Side-chain swaps in an antibody Fv against a DUF1491 protein

The target is a DUF1491 domain-containing protein from Rhodobacterales.

Target sequence: MSEIGMTLSRLSSDSWISSYRQHLQLEGIPFYILKKGNSVAGSILIKVSMSGDLAKVYHNVLDAKGDSNWDVLIEGNHEEIDKSLERQISFDSDLWLLEVEEKEGKCLLDKPFLKRG

Starting Fv, numbered sequentially along each chain: VH: DVQLQESGPSLVKPSQTLSLTCSVTGDSSRIKKLSWIRKFPGNRLEYMGFVNDGGDTQYNPSLKSRISITRDTSKNQYYLDLNSVTTEDTATYYCANNGLEYWGQGTLVTVSA VL: DIVLTQSPATLSVTPGNSVSLSCRASQSVNKFLHWYQQKSHESPRLLIKYAKELVSGIPSRFSGSGSGTDFTLSINSVETEDFGMYFCQQNNADLLTFGGGTKLEIK

A model of the two together, with the target as the first chain:
Amino acid sequence: MSEIGMTLSRLSSDSWISSYRQHLQLEGIPFYILKKGNSVAGSILIKVSMSGDLAKVYHNVLDAKGDSNWDVLIEGNHEEIDKSLERQISFDSDLWLLEVEEKEGKCLLDKPFLKRG
Amino acid sequence: DVQLQESGPSLVKPSQTLSLTCSVTGDSSRIKKLSWIRKFPGNRLEYMGFVNDGGDTQYNPSLKSRISITRDTSKNQYYLDLNSVTTEDTATYYCANNGLEYWGQGTLVTVSA
Amino acid sequence: DIVLTQSPATLSVTPGNSVSLSCRASQSVNKFLHWYQQKSHESPRLLIKYAKELVSGIPSRFSGSGSGTDFTLSINSVETEDFGMYFCQQNNADLLTFGGGTKLEIK
Repeated sequence: MSEIGMTLSRLSSDSWISSYRQHLQLEGIPFYILKKGNSVAGSILIKVSMSGDLAKVYHNVLDAKGDSNWDVLIEGNHEEIDKSLERQISFDSDLWLLEVEEKEGKCLLDKPFLKRG
Repeated sequence: DVQLQESGPSLVKPSQTLSLTCSVTGDSSRIKKLSWIRKFPGNRLEYMGFVNDGGDTQYNPSLKSRISITRDTSKNQYYLDLNSVTTEDTATYYCANNGLEYWGQGTLVTVSA
Repeated sequence: DIVLTQSPATLSVTPGNSVSLSCRASQSVNKFLHWYQQKSHESPRLLIKYAKELVSGIPSRFSGSGSGTDFTLSINSVETEDFGMYFCQQNNADLLTFGGGTKLEIK
């Protein structure tokens, strides 16, 4: 098997989201799909809602090695975040918007098995 | 996949209406919003506006009194009308989907007497 | 309107070398800054979304960085197929605007 053939295909957006939802459910962390996007290749934005009217939005980036990581796109209070996200959804209808609710920002995106790619 | 193709006249006289068509082939169900963008001589790009699948539109304020973007879902076609053109409207016109991932080939429109 | 200023206007490079292209916004666009490539006689092609998110199918030698007002597109080990125009585009405001472009040409 060539090294190219050993590189795993990137999961479709909907498959990755289904896996993510299941892992969050095992931890008892509430998860919502606020906006469905393109099932195959839609970009995924994840709003993590914390206590104190704080939220962070994550998106997927590649590091220098080509490995997938989740990075903070924007952060702030819910009103500012939701206004920004609403504008982005209006520009890109293929976009997925997910919400995770956890007081301290636990969202499992640092786990290796949830890396996209 | 989805493919976009612009069509229409390549020459329009000043004061006339520029009318272009964007035809969608392939998986047209993936088009939720269709935008028009133009590229002037000298490589400056200008976003003109969009129409979405609900028929809502948004236009660049600089064009708002002159522009109309419409669609015919039965033909998978989208239309750009730009009224009262001048030589300043000479540009290559593009249609693009949703988040501007897929663009048509572009069509050069020259406005000249 | 948010003005995006790209520099340099033209960048000459020998294939195999690396380059960085700059985009500066007249006011903060957070990370809602995107990069496009347009080769001669072709349509614009989306490379990077949200400052850093590489679009599927785009080679990993392309990368983006920045937030707020200062953004950079980097190309490691430029290949001959990379020559052409590069544009930044923001959608933080209601009106989408593009930068003036950087021409990447063979030295």

All structures and binding effects here are computed rather than measured, so they may be mistaken.

With VL Glu53Tyr, the binder is predicted to grip the target far worse. In the starting design, our baseline, this CDR-L2 glutamate hydrogen-bonds to target Ser43 and His59. The variant cannot be placed reliably, but a bulky ring is plausibly a poor substitute for a carboxylate serving two polar partners.

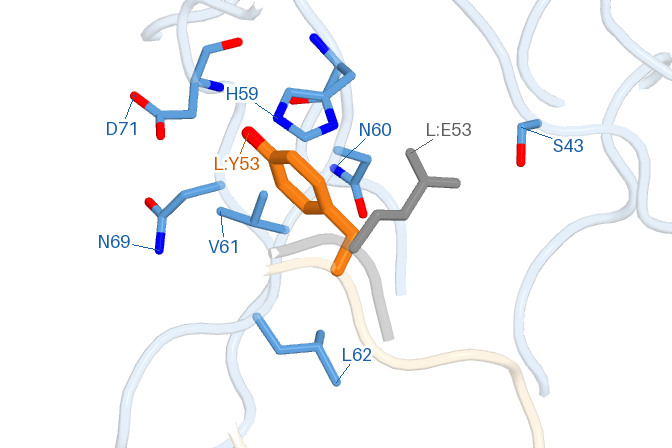
VL Glu53Tyr laid onto the baseline pose near target Ser43 and His59, with the old side chain gray, the new one orange and target residues blue. Only one of the repeated predictions is pictured each time, with dashes for its possible hydrogen bonds; the description keeps to bonds found in a majority of the models.

Once VL Lys52Tyr is in the sequence, predicted affinity is lower. Both side chains rest against target Val61, but only lysine forms a salt bridge with target Asp71. Neighboring VL Glu53 also loses its bond to target His59, so the cost probably lies in these polar contacts. Lysine stays.

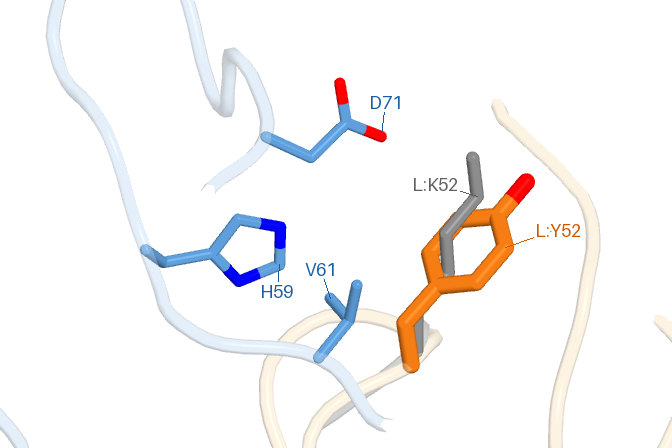
VL Lys52Tyr with target His59, Val61 and Asp71.

One would expect the VL Phe32Arg variant to bind much more weakly than the baseline. This CDR-L1 phenylalanine lies against target Leu73, Ile74, Ser84 and Gln88. Arginine yields no trustworthy binding geometry, perhaps because its charge is ill suited to a partly greasy patch.

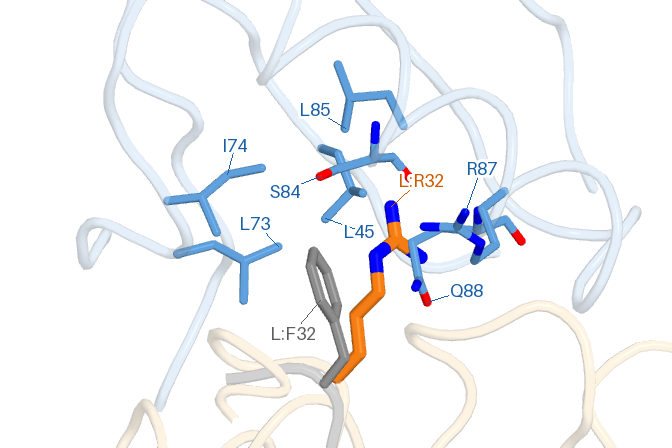
VL Phe32Arg laid onto the baseline pose near target Leu73, Ile74, Ser84 and Gln88.

Modeling suggests that, upon VH Lys33Ser, the binder loses a great deal of affinity. The CDR-H1 lysine donates a hydrogen bond to the backbone of target Ser90, whereas serine only grazes target Ser93. It appears too short to reach the old partner.

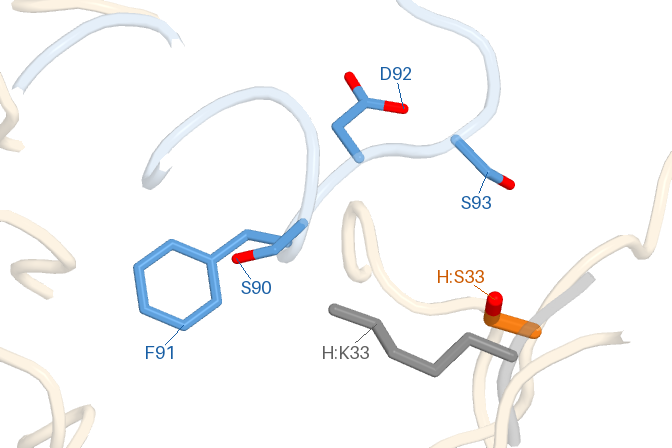
VH Lys33Ser with target Ser90, Phe91, Asp92 and Ser93.

Grafting VL Phe32His onto the baseline greatly loosens its predicted grip. No dependable pose emerges to show what becomes of the contacts around target Leu73 and Ile74. Histidine is flat but smaller and more polar than phenylalanine, which suggests that a ring alone is not enough.

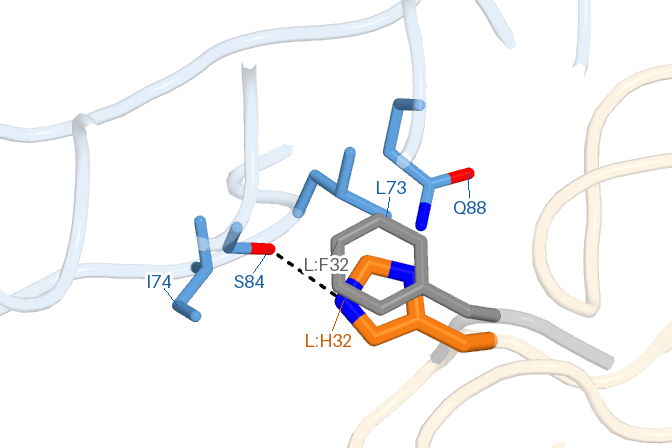
VL Phe32His with target Leu73, Ile74, Ser84 and Gln88.

Against the baseline, the VL Ser56Leu variant wins on predicted affinity. Serine at this end of CDR-L2 hardly reaches target Arg10, while leucine packs against it, plausibly along the arginine's hydrocarbon stem. In CDR-H3, VH Asn98 gains packing with target Asp94, and VH Glu101 is no longer close to the like charge of target Asp92, although VH Gly99 loses its backbone hydrogen bond to target Phe91. The benefit may therefore be partly indirect. This variant becomes the baseline.

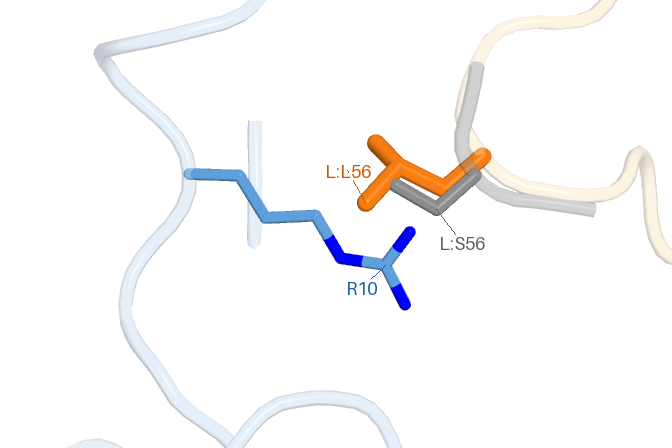
VL Ser56Leu with target Arg10.

With VL Phe32Tyr, the modeled grip is far worse. The swap adds only a hydroxyl, yet the complex can no longer be modeled with confidence. Arginine, histidine and tyrosine all bring polar groups, so the patch around target Leu73 and Ile74 seems to prefer a wholly nonpolar partner. Phenylalanine stays.

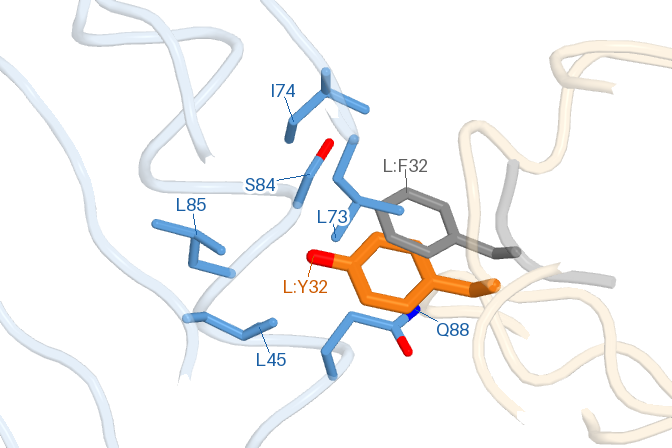
VL Phe32Tyr laid onto the baseline pose near target Leu73, Ile74, Ser84 and Gln88.

Once VL Asn91Ser is in place, computed affinity is much higher. Serine keeps what asparagine does in CDR-L3: backbone and side-chain hydrogen bonds to target Gln88, and packing with target Phe91. In addition, VL His34 and VL Gln89 now meet that phenylalanine. The smaller residue probably lets the ring settle among more neighbors at no cost in hydrogen bonds. The swap joins the baseline.

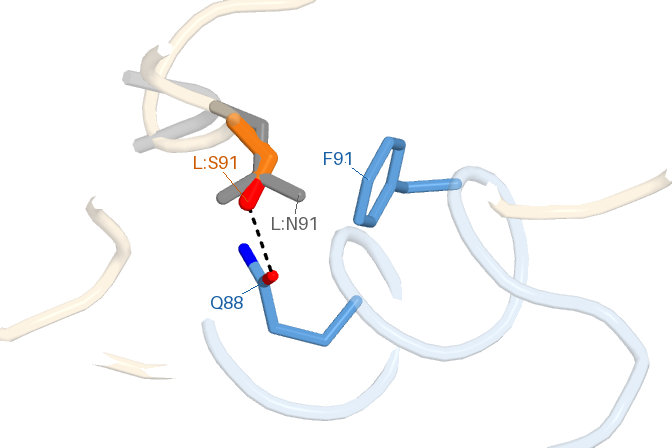
VL Asn91Ser with target Gln88 and Phe91.

The VL Glu53Asn variant is expected to bind far more weakly than this baseline. Asparagine gives up the bonds to target Ser43 and His59, instead bonding to the backbone of target Asn60 and leaning on target Val61. VL Tyr50 also loses its packing with target Leu95. Together with the tyrosine result at VL position 53, this suggests that glutamate's reach and carboxylate are hard to replace.

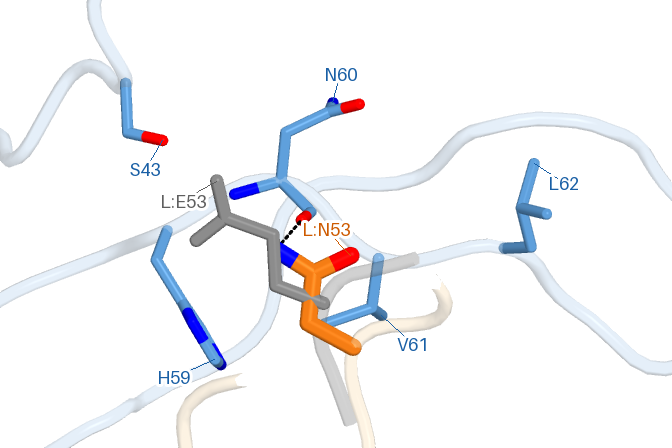
VL Glu53Asn with target Ser43, His59, Asn60 and Val61.

Modeling indicates that VH Gly99Met costs the binder much of its affinity. This CDR-H3 glycine only brushes target Phe91 and Asp92, while methionine packs against both and restores the backbone bond to the former. However, VH Lys33 loses a bond to the backbone of target Phe91, and VH Asn98 loses its bond and packing with target Asp94. The added bulk seems to displace more useful contacts than it creates.

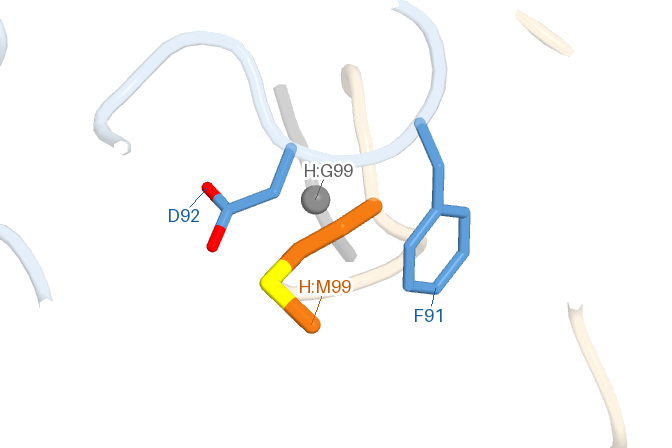
VH Gly99Met with target Phe91 and Asp92.

Putting VH Arg30Lys into the baseline leaves its predicted grip about the same. The CDR-H1 arginine skims target Asn38 and Asp94, and lysine skims only the former, so there is apparently little to lose. The baseline keeps arginine.

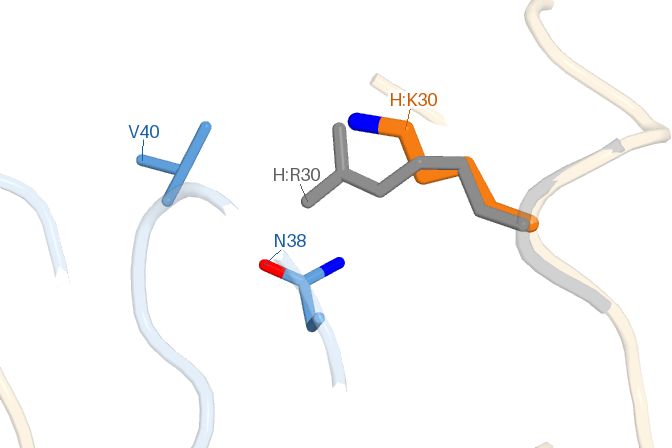
VH Arg30Lys with target Asn38 and Val40.

Against the baseline, the VL Leu96Phe variant loses on computed affinity. Either side chain at this CDR-L3 position sits against target Phe91, so the contacts do not explain the drop. A larger, stiffer side chain may simply fit less comfortably.

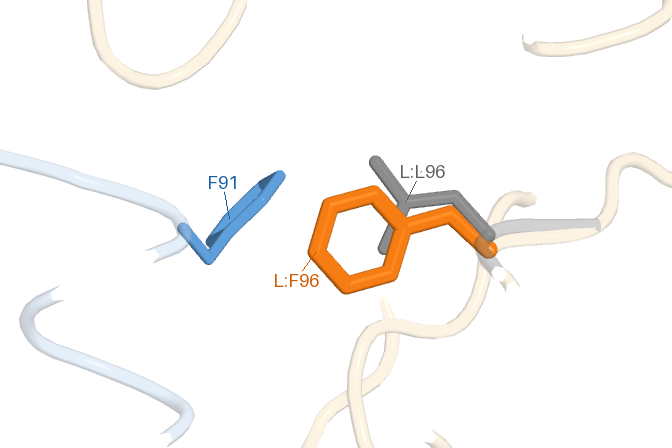
VL Leu96Phe with target Phe91.

With VL Leu54Arg, the binder is predicted to hold on about as well as before. Arginine preserves this CDR-L2 position's packing with target Leu62, presumably through its aliphatic stem. The salt bridge from VL Asp94 to target Arg87 disappears without an evident net penalty. The swap is not carried forward.

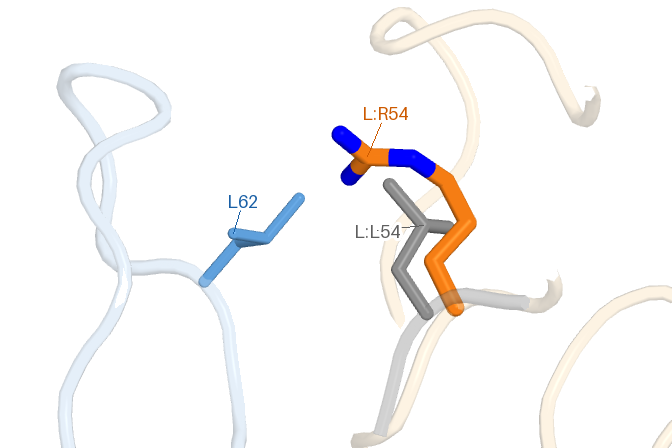
VL Leu54Arg with target Leu62.

Once VL Leu96Ser is introduced, predicted affinity falls. Serine makes only glancing contact with target Phe91, where leucine offers a hydrophobic surface. Since phenylalanine also does worse here, a medium-sized aliphatic residue looks like the best match.

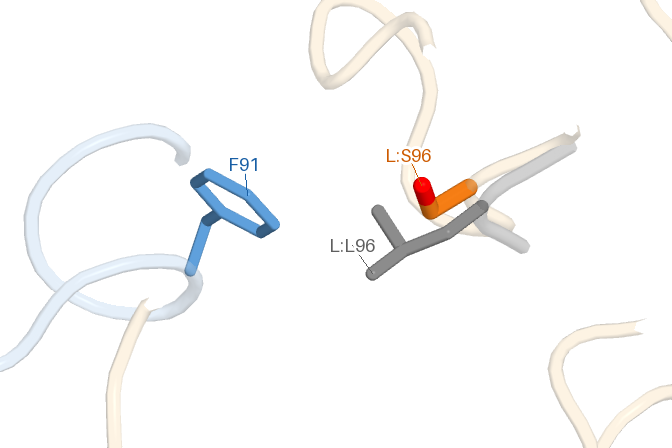
VL Leu96Ser with target Phe91.

One would expect VL Ser91Lys to weaken binding sharply. Lysine retains the backbone bond to target Gln88 and the packing with target Phe91, but drops serine's side-chain bond. Also gone are the packing of VL His34 with target Phe91, the bond from VL Tyr50 to target Gln88, and the packing of VH Asn98 with target Asp94. This fits a cramped site where serine outdoes both larger residues.

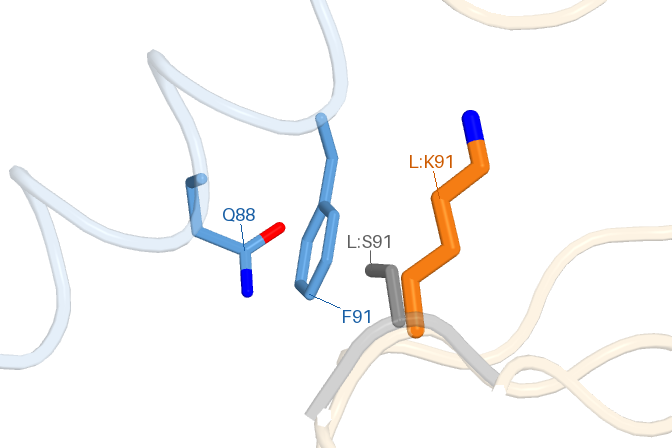
VL Ser91Lys with target Gln88 and Phe91.

Modeling suggests that, upon VL Tyr50Leu, the binder roughly retains its affinity. The CDR-L2 tyrosine lies against target Leu73, Gln88 and Leu95 and hydrogen-bonds to the glutamine, while leucine keeps only the contact with target Leu73. The contacts do not explain why so much can go so cheaply. Tyrosine remains in the baseline.

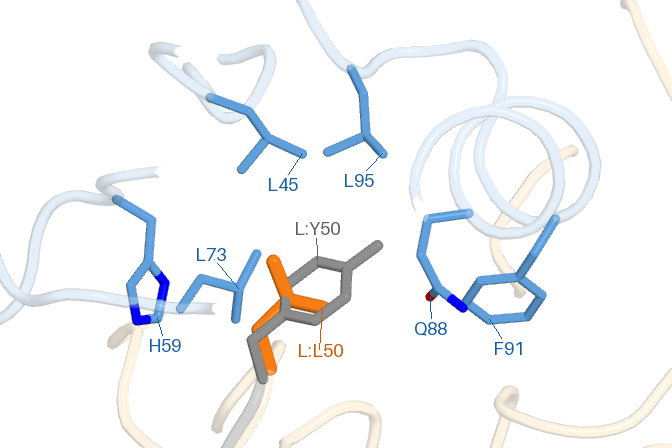
VL Tyr50Leu with target Leu73, Gln88 and Leu95.

Grafting VH Gly99Lys onto the baseline severely loosens its modeled grip. Where glycine makes little contact, lysine forms salt bridges with target Asp92 and Asp94 and a backbone bond with target Phe91, and VH Lys33 gains a bond to target Ser90. Yet, as with methionine, VH Lys33 loses its bond to the backbone of target Phe91, and VH Asn98 lets go of target Asp94. Even a complementary charge apparently cannot pay for disturbing these neighbors.

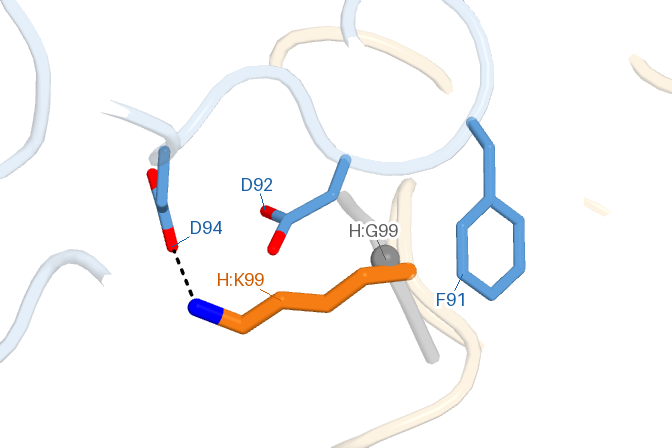
VH Gly99Lys with target Phe91, Asp92 and Asp94.

Against the baseline, the VH Arg30Asn variant roughly ties on predicted affinity. Like arginine, asparagine only grazes target Asn38 and Asp94, so neither length nor charge seems to matter much at this edge. The baseline is unchanged.

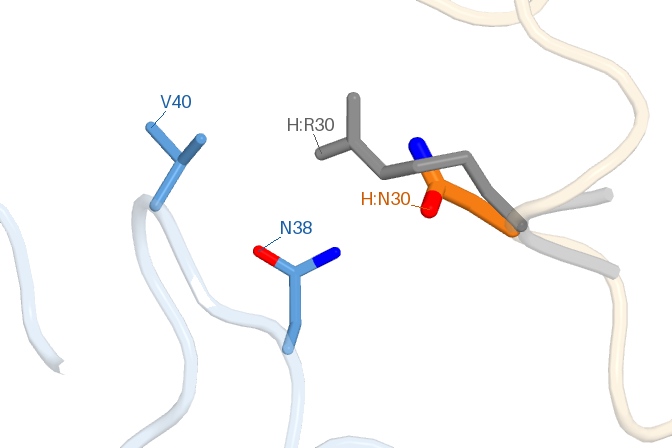
VH Arg30Asn with target Asn38 and Val40.

The best design overall is VL Ser56Leu + VL Asn91Ser, which is predicted to bind far better than the starting Fv and has a confidently modeled interface.

Final sequence: VH: DVQLQESGPSLVKPSQTLSLTCSVTGDSSRIKKLSWIRKFPGNRLEYMGFVNDGGDTQYNPSLKSRISITRDTSKNQYYLDLNSVTTEDTATYYCANNGLEYWGQGTLVTVSA VL: DIVLTQSPATLSVTPGNSVSLSCRASQSVNKFLHWYQQKSHESPRLLIKYAKELVLGIPSRFSGSGSGTDFTLSINSVETEDFGMYFCQQSNADLLTFGGGTKLEIK

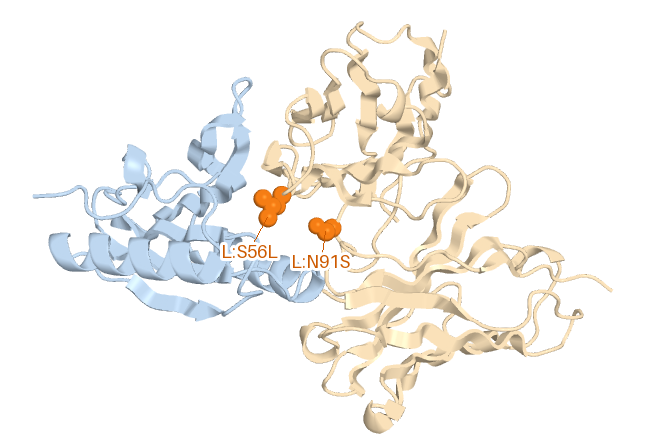
The whole final complex, with the target pale blue, the binder pale orange and the side chains from VL Ser56Leu + VL Asn91Ser as orange spheres.

The predictions favor a binder that closely surrounds target Phe91 while hydrogen-bonding to target Gln88. That means a small polar serine at VL 91 and a medium aliphatic leucine at VL 96, with VL His34, VL Gln89 and VH Leu100 completing the cradle. They also favor nonpolar VL Phe32 against target Leu73 and Ile74, and VL Leu56 against target Arg10. The key polar contacts come from long, charged side chains: VL Glu53 for target Ser43 and His59, VL Lys52 for target Asp71, and VH Lys33 for the target backbone at Ser90 and Phe91.

VH 30, VL 50 and VL 54 tolerate the swaps tried, with no predicted gain. The models argue against polar groups at VL 32, longer side chains at VL 91, much larger or smaller ones at VL 96, and giving up those key charged residues. They also argue against bulk at VH Gly99, even when it brings attractive contacts of its own.